# Mutating an antibody Fv against urease subunit gamma

Target, urease subunit gamma from Pseudomonadota: MQLTPREFDKLLVYAMADVALKRKAKGLKLNYPEAVAVISAVALDGARAGKTIEEVTQDASAALTKADVMEGVADLIPMVQIEAVFTDGSRLVTVHTPIQ

Starting Fv: VH: QITLKESGPTLVKPTQTLTLTCTVSGFSISGVTLHWIRQPPGKALEWLGVIVFGSIFLYNAAFMSRLTITKDNSKNQVVLTMNNMDPVDTATYYCARDSEDHGGIAYWGQGTLVTVSS VL: DIQMTQSPSSLSASVGDRVTITCKASQDIDDDLAWYQQKPGKAPKLLIYDADNLETGVPDRFSGSGYGTDFTFTISSLQPEDIATYFCQQYVNFHRTFGQGTKLEIK

In silico complex, binder last:
Amino acid sequence: MQLTPREFDKLLVYAMADVALKRKAKGLKLNYPEAVAVISAVALDGARAGKTIEEVTQDASAALTKADVMEGVADLIPMVQIEAVFTDGSRLVTVHTPIQ
Amino acid sequence: QITLKESGPTLVKPTQTLTLTCTVSGFSISGVTLHWIRQPPGKALEWLGVIVFGSIFLYNAAFMSRLTITKDNSKNQVVLTMNNMDPVDTATYYCARDSEDHGGIAYWGQGTLVTVSS
Amino acid sequence: DIQMTQSPSSLSASVGDRVTITCKASQDIDDDLAWYQQKPGKAPKLLIYDADNLETGVPDRFSGSGYGTDFTFTISSLQPEDIATYFCQQYVNFHRTFGQGTKLEIK
């Protein structure tokens, strides 16, 4: 089976996010790449589920709090942009200050 | 065989918008981490931003209000757009890619010197 | 941002000397640290990754060590072609930050 570039990129994000969420479930704080992956996966999954870009942006903004991440990580992520496929085509999801 | 090449103007005036294109060969921009990094003359390298796995864009907070990274998968190109250039933005601009095996930046373009003259 | 502080800023040594450069991170970066060589007018060249691993094709006179916040780069026997500026760089996160560089000259 050969994945398209978009399918391959999404798989990498989901795999990384899945590992990160298992760490969070064990009570471990997330590092920078883990936090980015979780936020991004929430956006990708919401777009696939047929949510609007506004709903997806809100969900991604609520995915993690400062308590979920290692000290300093929230300040290192002032913004994340994710290219996601919505029902009406590809859109760029911009999440400002995603960890509060 | 893996190559990255920066192209675009070498002289811009203050307040103008800089557009640089990184054309890659020997790999796809999908599945890799590709950076824009600059170096002012005689100074440290400055990270500007990154595209991760072809779809996640992250920016240096100091530049994010005037900086945009876009891509064109069909052309194997990543584009840097930087608004409101100032003489302090004079630097050599690099596109660069992480190693396949670790987080070190193993592949660098030759760089392009951009001069912002008032 | 994670600040990377290099010492010294410049260094003069003779061929055959052992050269040591240090790098200090403002917070714990585990071993996610690289060392680069940059010659004038050229892009940086990766020498060492994960603090102590030699990149393919790099001579074994180059080495690194450290974990956490304090890192060391060593050239065991300085060669004339090693004249360059050397940088450390952390990659514990995607926002890469670099040391200010150490300019190495031959006496």

Binder residues are labelled HC (heavy chain) or LC (light chain), and unlabelled residues belong to the target. Numbering is sequential along each chain. All structures and binding changes were predicted by computation, and none was checked by experiment.

The site combined a helical surface with a strand edge. In CDR-H2, HC Ser55 and HC Phe57 formed backbone hydrogen bonds with Glu83 and Gln81 on the strand, while HC Ile56 lay against helical Val36 and Ser40. CDR-H1 met Pro5 and Asp9, and CDR-L3 covered Tyr32 and Pro33. Each candidate was made from the best design so far, called the working design.

## Candidate 1: HC G31P/I56L

In silico, HC G31P/I56L lowered affinity sharply. HC Gly31 had hydrogen-bonded to Asp9 through its backbone, and HC Ile56 had packed against Val36 and Ser40. The candidate could not be placed reliably on the target. Proline lacks a backbone NH and leucine branches differently from isoleucine, so either mutation could have spoiled the fit.

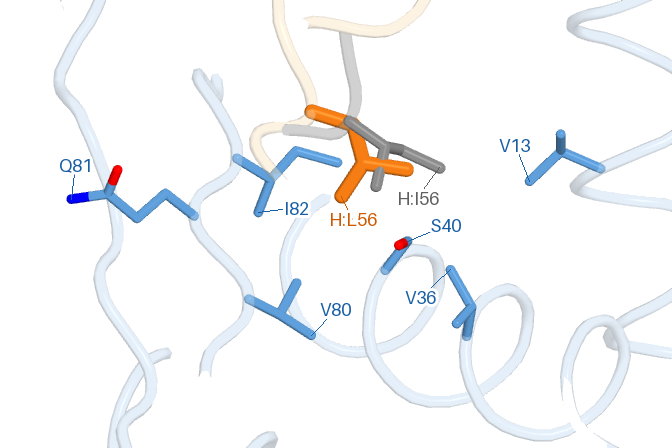
HC I56L is shown near Val13, Val36 and Ser40, with the old side chain gray, the new one orange and target residues blue. Here and below, any dashes link polar atoms that lie close in one sampled model; the text goes by what most predictions agree on, which may be fewer bonds.

## Candidate 2: HC S55I/LC F94Y

HC S55I/LC F94Y seemed to enhance predicted affinity and became the working design. HC Ile55 kept the backbone bond to Glu83 and added packing against Asp9, Lys10, Val13 and Leu44. LC Tyr94 touched Tyr32 but gave up the phenylalanine's contact with Pro33. Burial of nonpolar helical surface by the isoleucine was the likelier explanation, although neither mutation was tested alone.

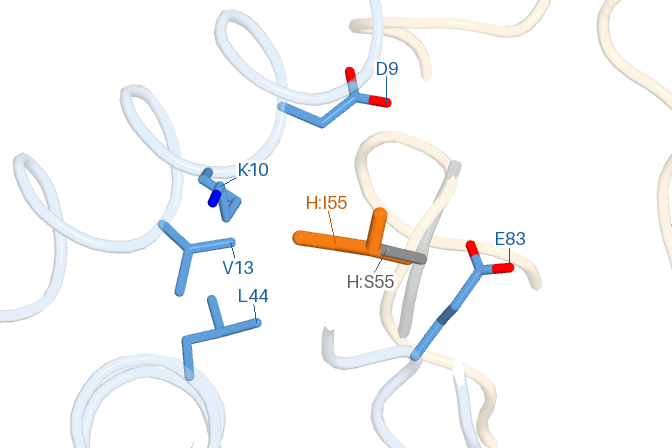
HC S55I is shown with Asp9, Lys10, Val13, Leu44 and Glu83.

## Candidate 3: HC S30T/I55S

For HC S30T/I55S, computed affinity was lower than the working design's. HC Ser55 retained the Glu83 backbone bond but lost the isoleucine's helical packing. HC Thr30 still rested on Pro5, without the serine's hydrogen bonds to Asp9 and the Pro5 backbone. New contacts elsewhere, with Val13 and Gln81, apparently did not compensate.

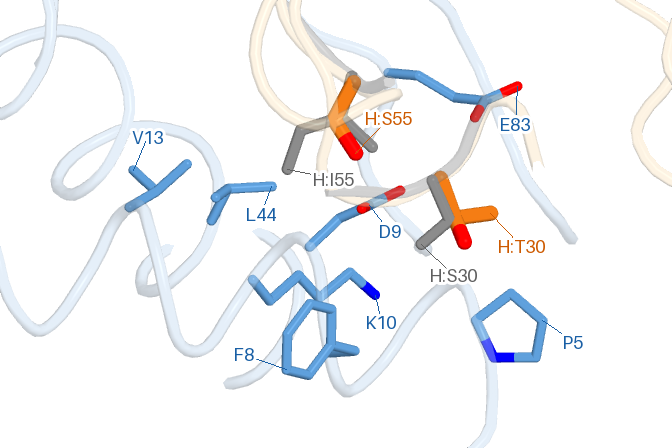
HC I55S and HC S30T are shown with Pro5, Asp9, Val13, Leu44 and Glu83.

## Candidate 4: HC I56V/Y59N

The predicted verdict on HC I56V/Y59N was strongly destabilizing for binding, and no dependable pose emerged. HC Ile56 had contacted Val13, Val36 and Ser40, while HC Tyr59 had packed against Met79 and hydrogen-bonded to Gln81. Both replacements were shorter and may have left those surfaces poorly covered.

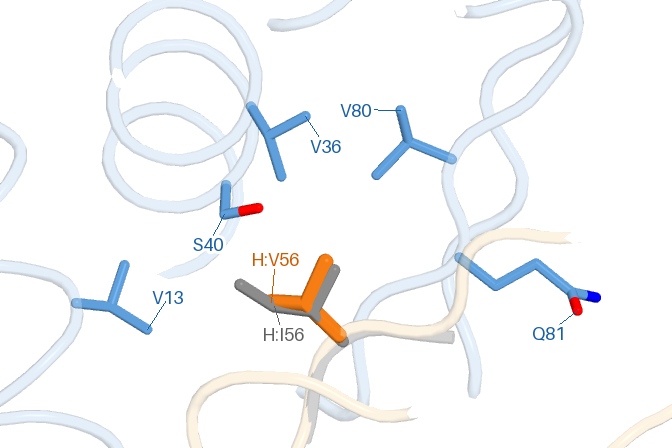
HC I56V is shown with Val13, Val36, Ser40 and Val80.

## Candidate 5: HC F53L/Y59W

Set against the working design, HC F53L/Y59W showed inferior modelled binding. HC Phe53 had reached Leu12 and Met16, whereas leucine reached only Leu12. HC Trp59 lay against Met79 and Gln81 but lacked the tyrosine's hydrogen bond to Gln81. Either reduced hydrophobic coverage or the missing bond could have accounted for the decline.

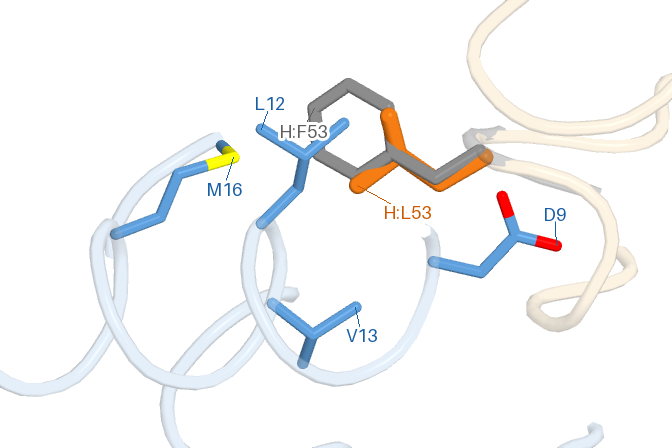
HC F53L is shown with Asp9, Leu12, Val13 and Met16.

## Candidate 6: HC D98E/LC Y94W

In silico, HC D98E/LC Y94W raised affinity, and both mutations were carried forward. Where LC Tyr94 had met only Tyr32, LC Trp94 extended across Tyr32, Pro33 and Val36. The broad indole ring plausibly suited this largely nonpolar patch. HC position 98 made no persistent target contact with either side chain, though an indirect effect remained possible.

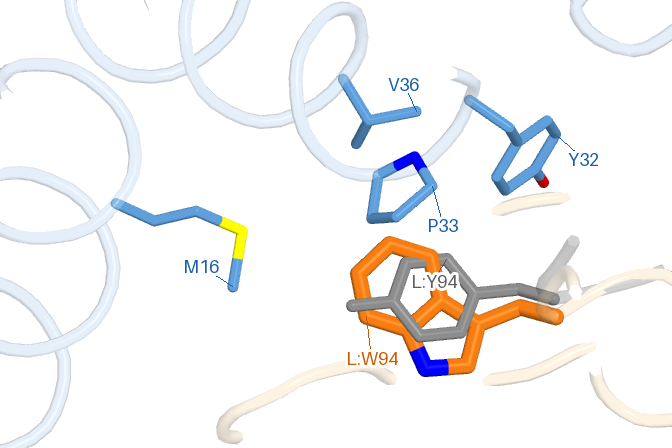
LC Y94W is shown with Met16, Tyr32, Pro33 and Val36.

## Candidate 7: HC I55N/I56Y

HC I55N/I56Y appeared to diminish predicted affinity greatly, leaving the bound arrangement uncertain. The two isoleucines had covered a surface that included Val13, Val36 and Leu44. Asparagine was probably a poor partner for those nonpolar groups, and tyrosine may have been too bulky beside Ser40.

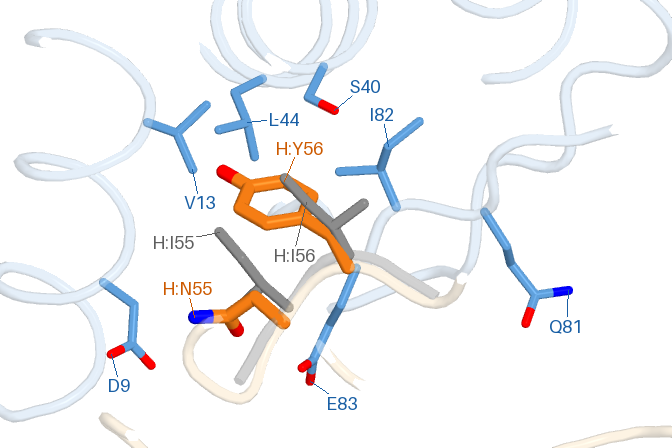
HC I55N/I56Y is laid onto the earlier design's pose, with Val13, Ser40, Leu44 and Glu83.

## Candidate 8: HC F53I/I56N

Computed affinity for HC F53I/I56N was far lower than the working design's, and the complex could not be modelled with confidence. The mutations removed the aromatic ring that had contacted Leu12 and Met16 and introduced an amide where HC Ile56 had met Val13, Val36 and Ser40. Burying an amide without enough hydrogen-bond partners is costly, which may have contributed.

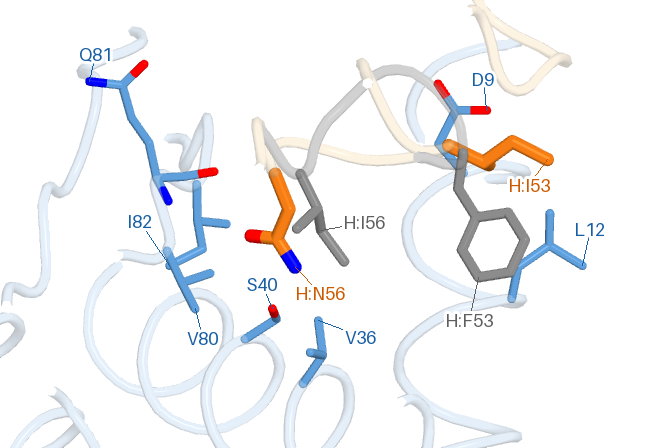
HC F53I/I56N is laid onto the earlier design's pose, with Asp9, Leu12, Val36 and Ser40.

## Candidate 9: HC S30D/LC V92I

HC S30D/LC V92I was predicted to be roughly neutral for binding and was not kept. HC Asp30 exchanged the serine's hydrogen bonds for a salt bridge with Arg6, but also sat near the negative charge of Asp9, so gains and costs may have cancelled. Nearby, HC Phe53 gained contact with Asp9 and Val13, while HC Ile55 lost Lys10 and Val13. LC Ile92, like the valine, only grazed Pro33.

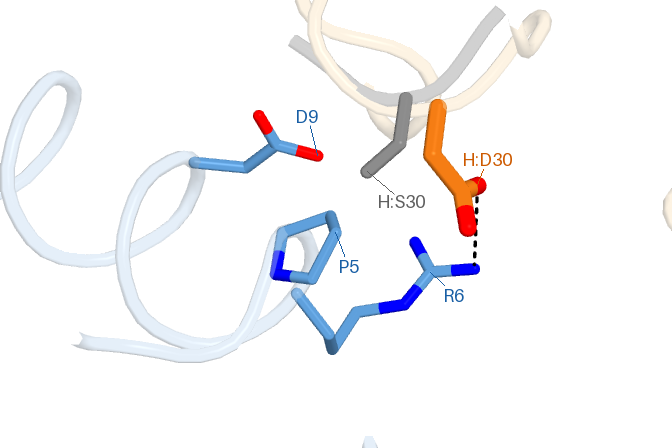
HC S30D is shown with Pro5, Arg6 and Asp9.

## Candidate 10: HC S30T/I55Q

Compared with the working design, HC S30T/I55Q was predicted to bind less well. HC Gln55 packed against Glu83 and added a hydrogen bond to its backbone, but abandoned Asp9, Lys10, Val13 and Leu44. HC Thr30 lost the serine's hydrogen bonds and merely brushed Pro5 and Asp9. The added polar contact seemingly could not repay these losses.

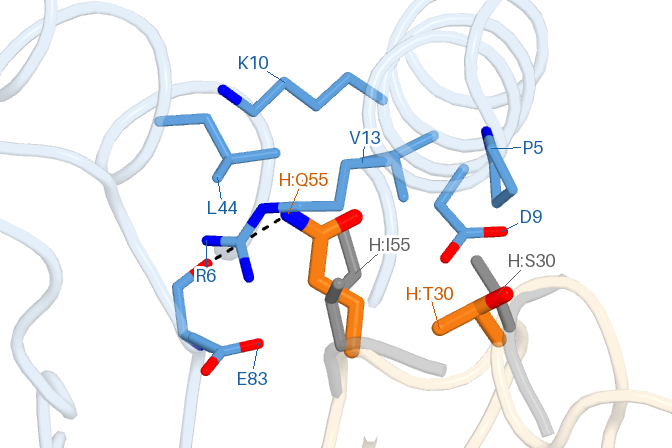
HC I55Q and HC S30T are shown with Pro5, Asp9, Val13, Leu44 and Glu83.

## Candidate 11: HC I55W/LC H95M

In silico, HC I55W/LC H95M reduced affinity severely. HC Trp55 kept most of the isoleucine's contacts, leaving Asp9 and reaching Ser40 and Ile82. LC Met95 packed against Tyr32 and Leu76, where histidine had only skimmed Tyr32.

Elsewhere, however, HC Gly31 lost its bond to Asp9, HC Phe53 shifted from Leu12 and Met16 to Asp9 and Val13, and HC Lys71 approached the like-charged Arg6. The bulky tryptophan may have gained local contact by displacing its neighbours, though the methionine could also have contributed.

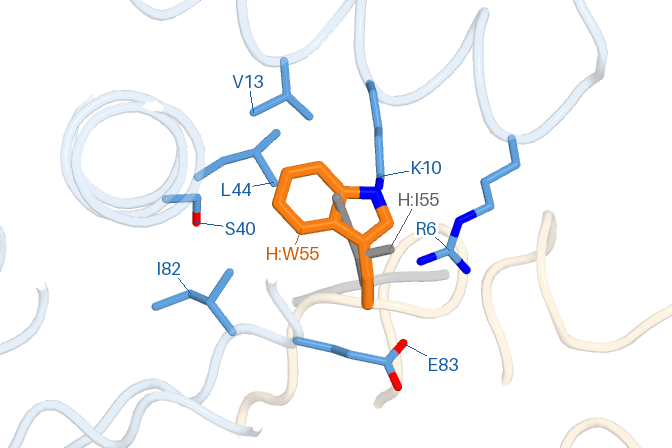
HC I55W is shown with Lys10, Val13, Ser40, Leu44 and Ile82.

## Candidate 12: HC I56G/L58I

HC I56G/L58I seemed to weaken computed affinity drastically and gave no trustworthy pose. Glycine removed the side chain that had met Val13, Val36 and Ser40, and probably loosened the backbone. Isoleucine moved the branch point of HC Leu58, which had fitted against Val36 and Val80.

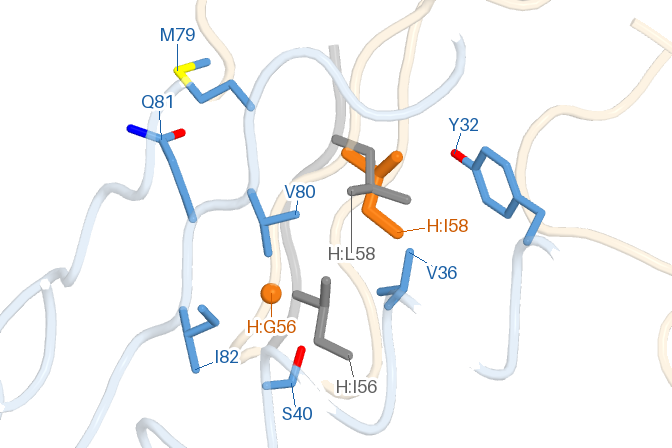
HC I56G/L58I is shown with Tyr32, Val36, Ser40 and Val80.

## Candidate 13: HC S30T/LC V92L

Predicted affinity for HC S30T/LC V92L was similar to that of the working design, which stayed in place. HC Thr30 replaced the serine's hydrogen bonds with glancing contacts to Pro5 and Asp9, and LC Leu92 remained at the fringe of Pro33. Those bonds therefore seemed dispensable, pointing to HC position 55 as the likelier source of the losses in candidates 3 and 10.

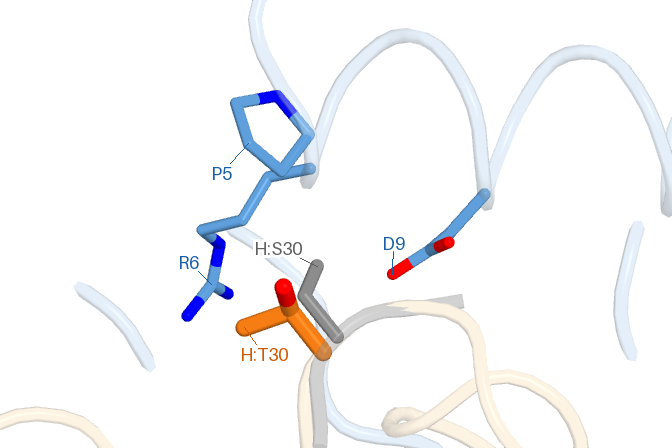
HC S30T is shown with Pro5, Arg6 and Asp9.

## Candidate 14: HC S30D/LC Y91H

The computed verdict on HC S30D/LC Y91H was stabilizing for binding, and it became the working design. HC Asp30 again traded hydrogen bonds for the Arg6 salt bridge, this time without a close approach to Asp9. LC position 91 had no lasting target contact before or after, but LC His95 settled against Tyr32.

HC Phe53 also gained contact with Asp9, while HC Ile55 lost Val13 and Leu44, HC Ile56 lost Val13, and HC Lys71 neared Arg6. These mixed changes did not fully explain the gain. The contrast with candidate 9 suggested that the accompanying LC mutation mattered.

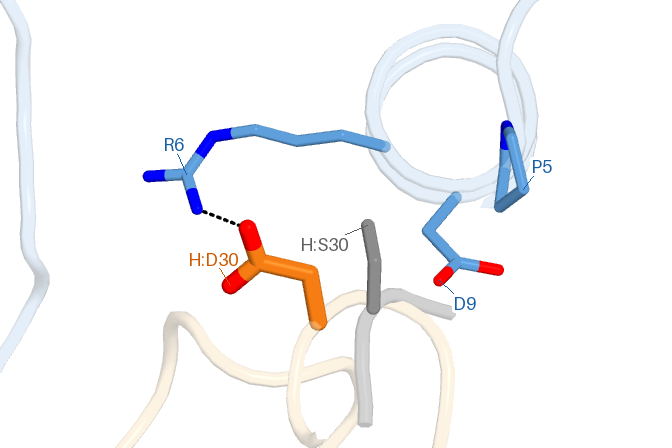
HC S30D is shown beside Pro5, Arg6 and Asp9.

## Candidate 15: HC D30S/LC W94Y

Against the working design, modelled binding of HC D30S/LC W94Y proved inferior. HC Ser30 touched Pro5 instead of pairing with Arg6, and LC Tyr94 kept Tyr32 and Pro33 but fell short of Val36. LC His95 also lost Tyr32 and Leu76. HC Ile55 and HC Ile56 recovered helical contacts, apparently too little to offset this.

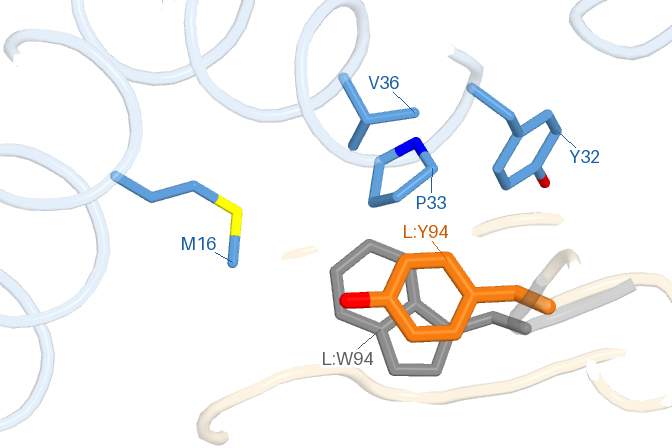
LC W94Y is shown with Met16, Tyr32, Pro33 and Val36.

## Candidate 16: HC D30T/LC W94Y

In silico, HC D30T/LC W94Y lowered affinity steeply. HC Thr30 lost the salt bridge and scarcely reached Asp9, while LC Tyr94 retained only Tyr32. Packing by LC His95, and by HC Tyr59 against Gln81, also disappeared. Only HC position 30 distinguished this from candidate 15, so threonine seemed less suitable than serine here, despite being tolerated in candidate 13.

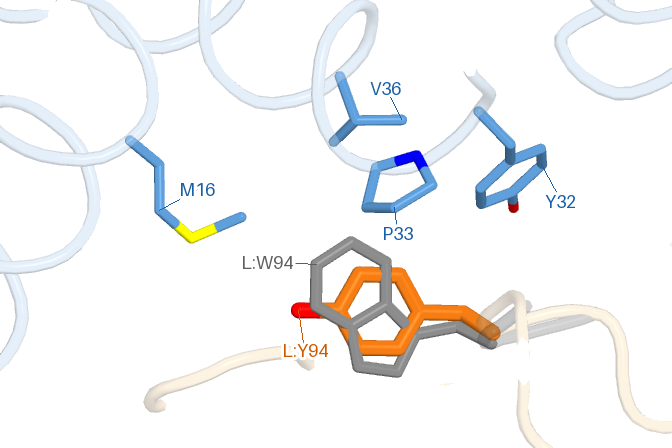
LC W94Y is shown beside Tyr32, Pro33 and Val36.

## The final design

Candidate 14 was the best overall, with predicted binding far better than the starting Fv's and a confidently modelled interface. It carried HC S30D/S55I/D98E and LC Y91H/F94W.

Final sequence: VH: QITLKESGPTLVKPTQTLTLTCTVSGFSIDGVTLHWIRQPPGKALEWLGVIVFGIIFLYNAAFMSRLTITKDNSKNQVVLTMNNMDPVDTATYYCARESEDHGGIAYWGQGTLVTVSS VL: DIQMTQSPSSLSASVGDRVTITCKASQDIDDDLAWYQQKPGKAPKLLIYDADNLETGVPDRFSGSGYGTDFTFTISSLQPEDIATYFCQQHVNWHRTFGQGTKLEIK

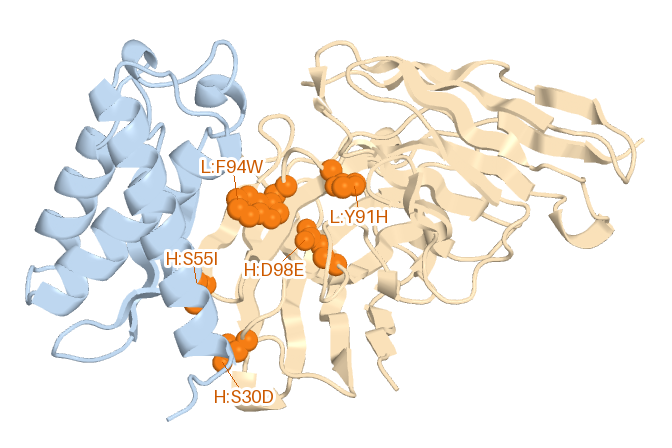
The final complex is shown with the target pale blue, the binder pale orange and side chains that differ from the start as orange spheres.

## What this target wants from a binder

The predictions favored an interface built on CDR-H2, with HC positions 55 and 57 pairing through their backbones with Glu83 and Gln81. HC Phe53, HC Phe57, HC Leu58 and HC Tyr59 supplied hydrophobic packing, and the tyrosine also hydrogen-bonded to Gln81. From the framework, HC Ala61 and HC Met64 covered Pro78, and HC Lys71 paired with Glu83.

Isoleucine was preferred at HC positions 55 and 56, although their final packing had narrowed to Glu83 and Ser40, respectively. The better designs also had a large aromatic, LC Trp94, across Tyr32, Pro33 and Val36. An acidic HC Asp30 facing Arg6 was favored alongside LC His91, when it stayed clear of Asp9. Aliphatic swaps at LC position 92 seemed to matter little.

The predictions argued against polar or very bulky residues at HC position 55, against shrinking LC Trp94, and above all against replacing HC Ile56, since every candidate that did so lost a reliable pose. Because mutations came in pairs, these preferences remained inferences from recurring patterns.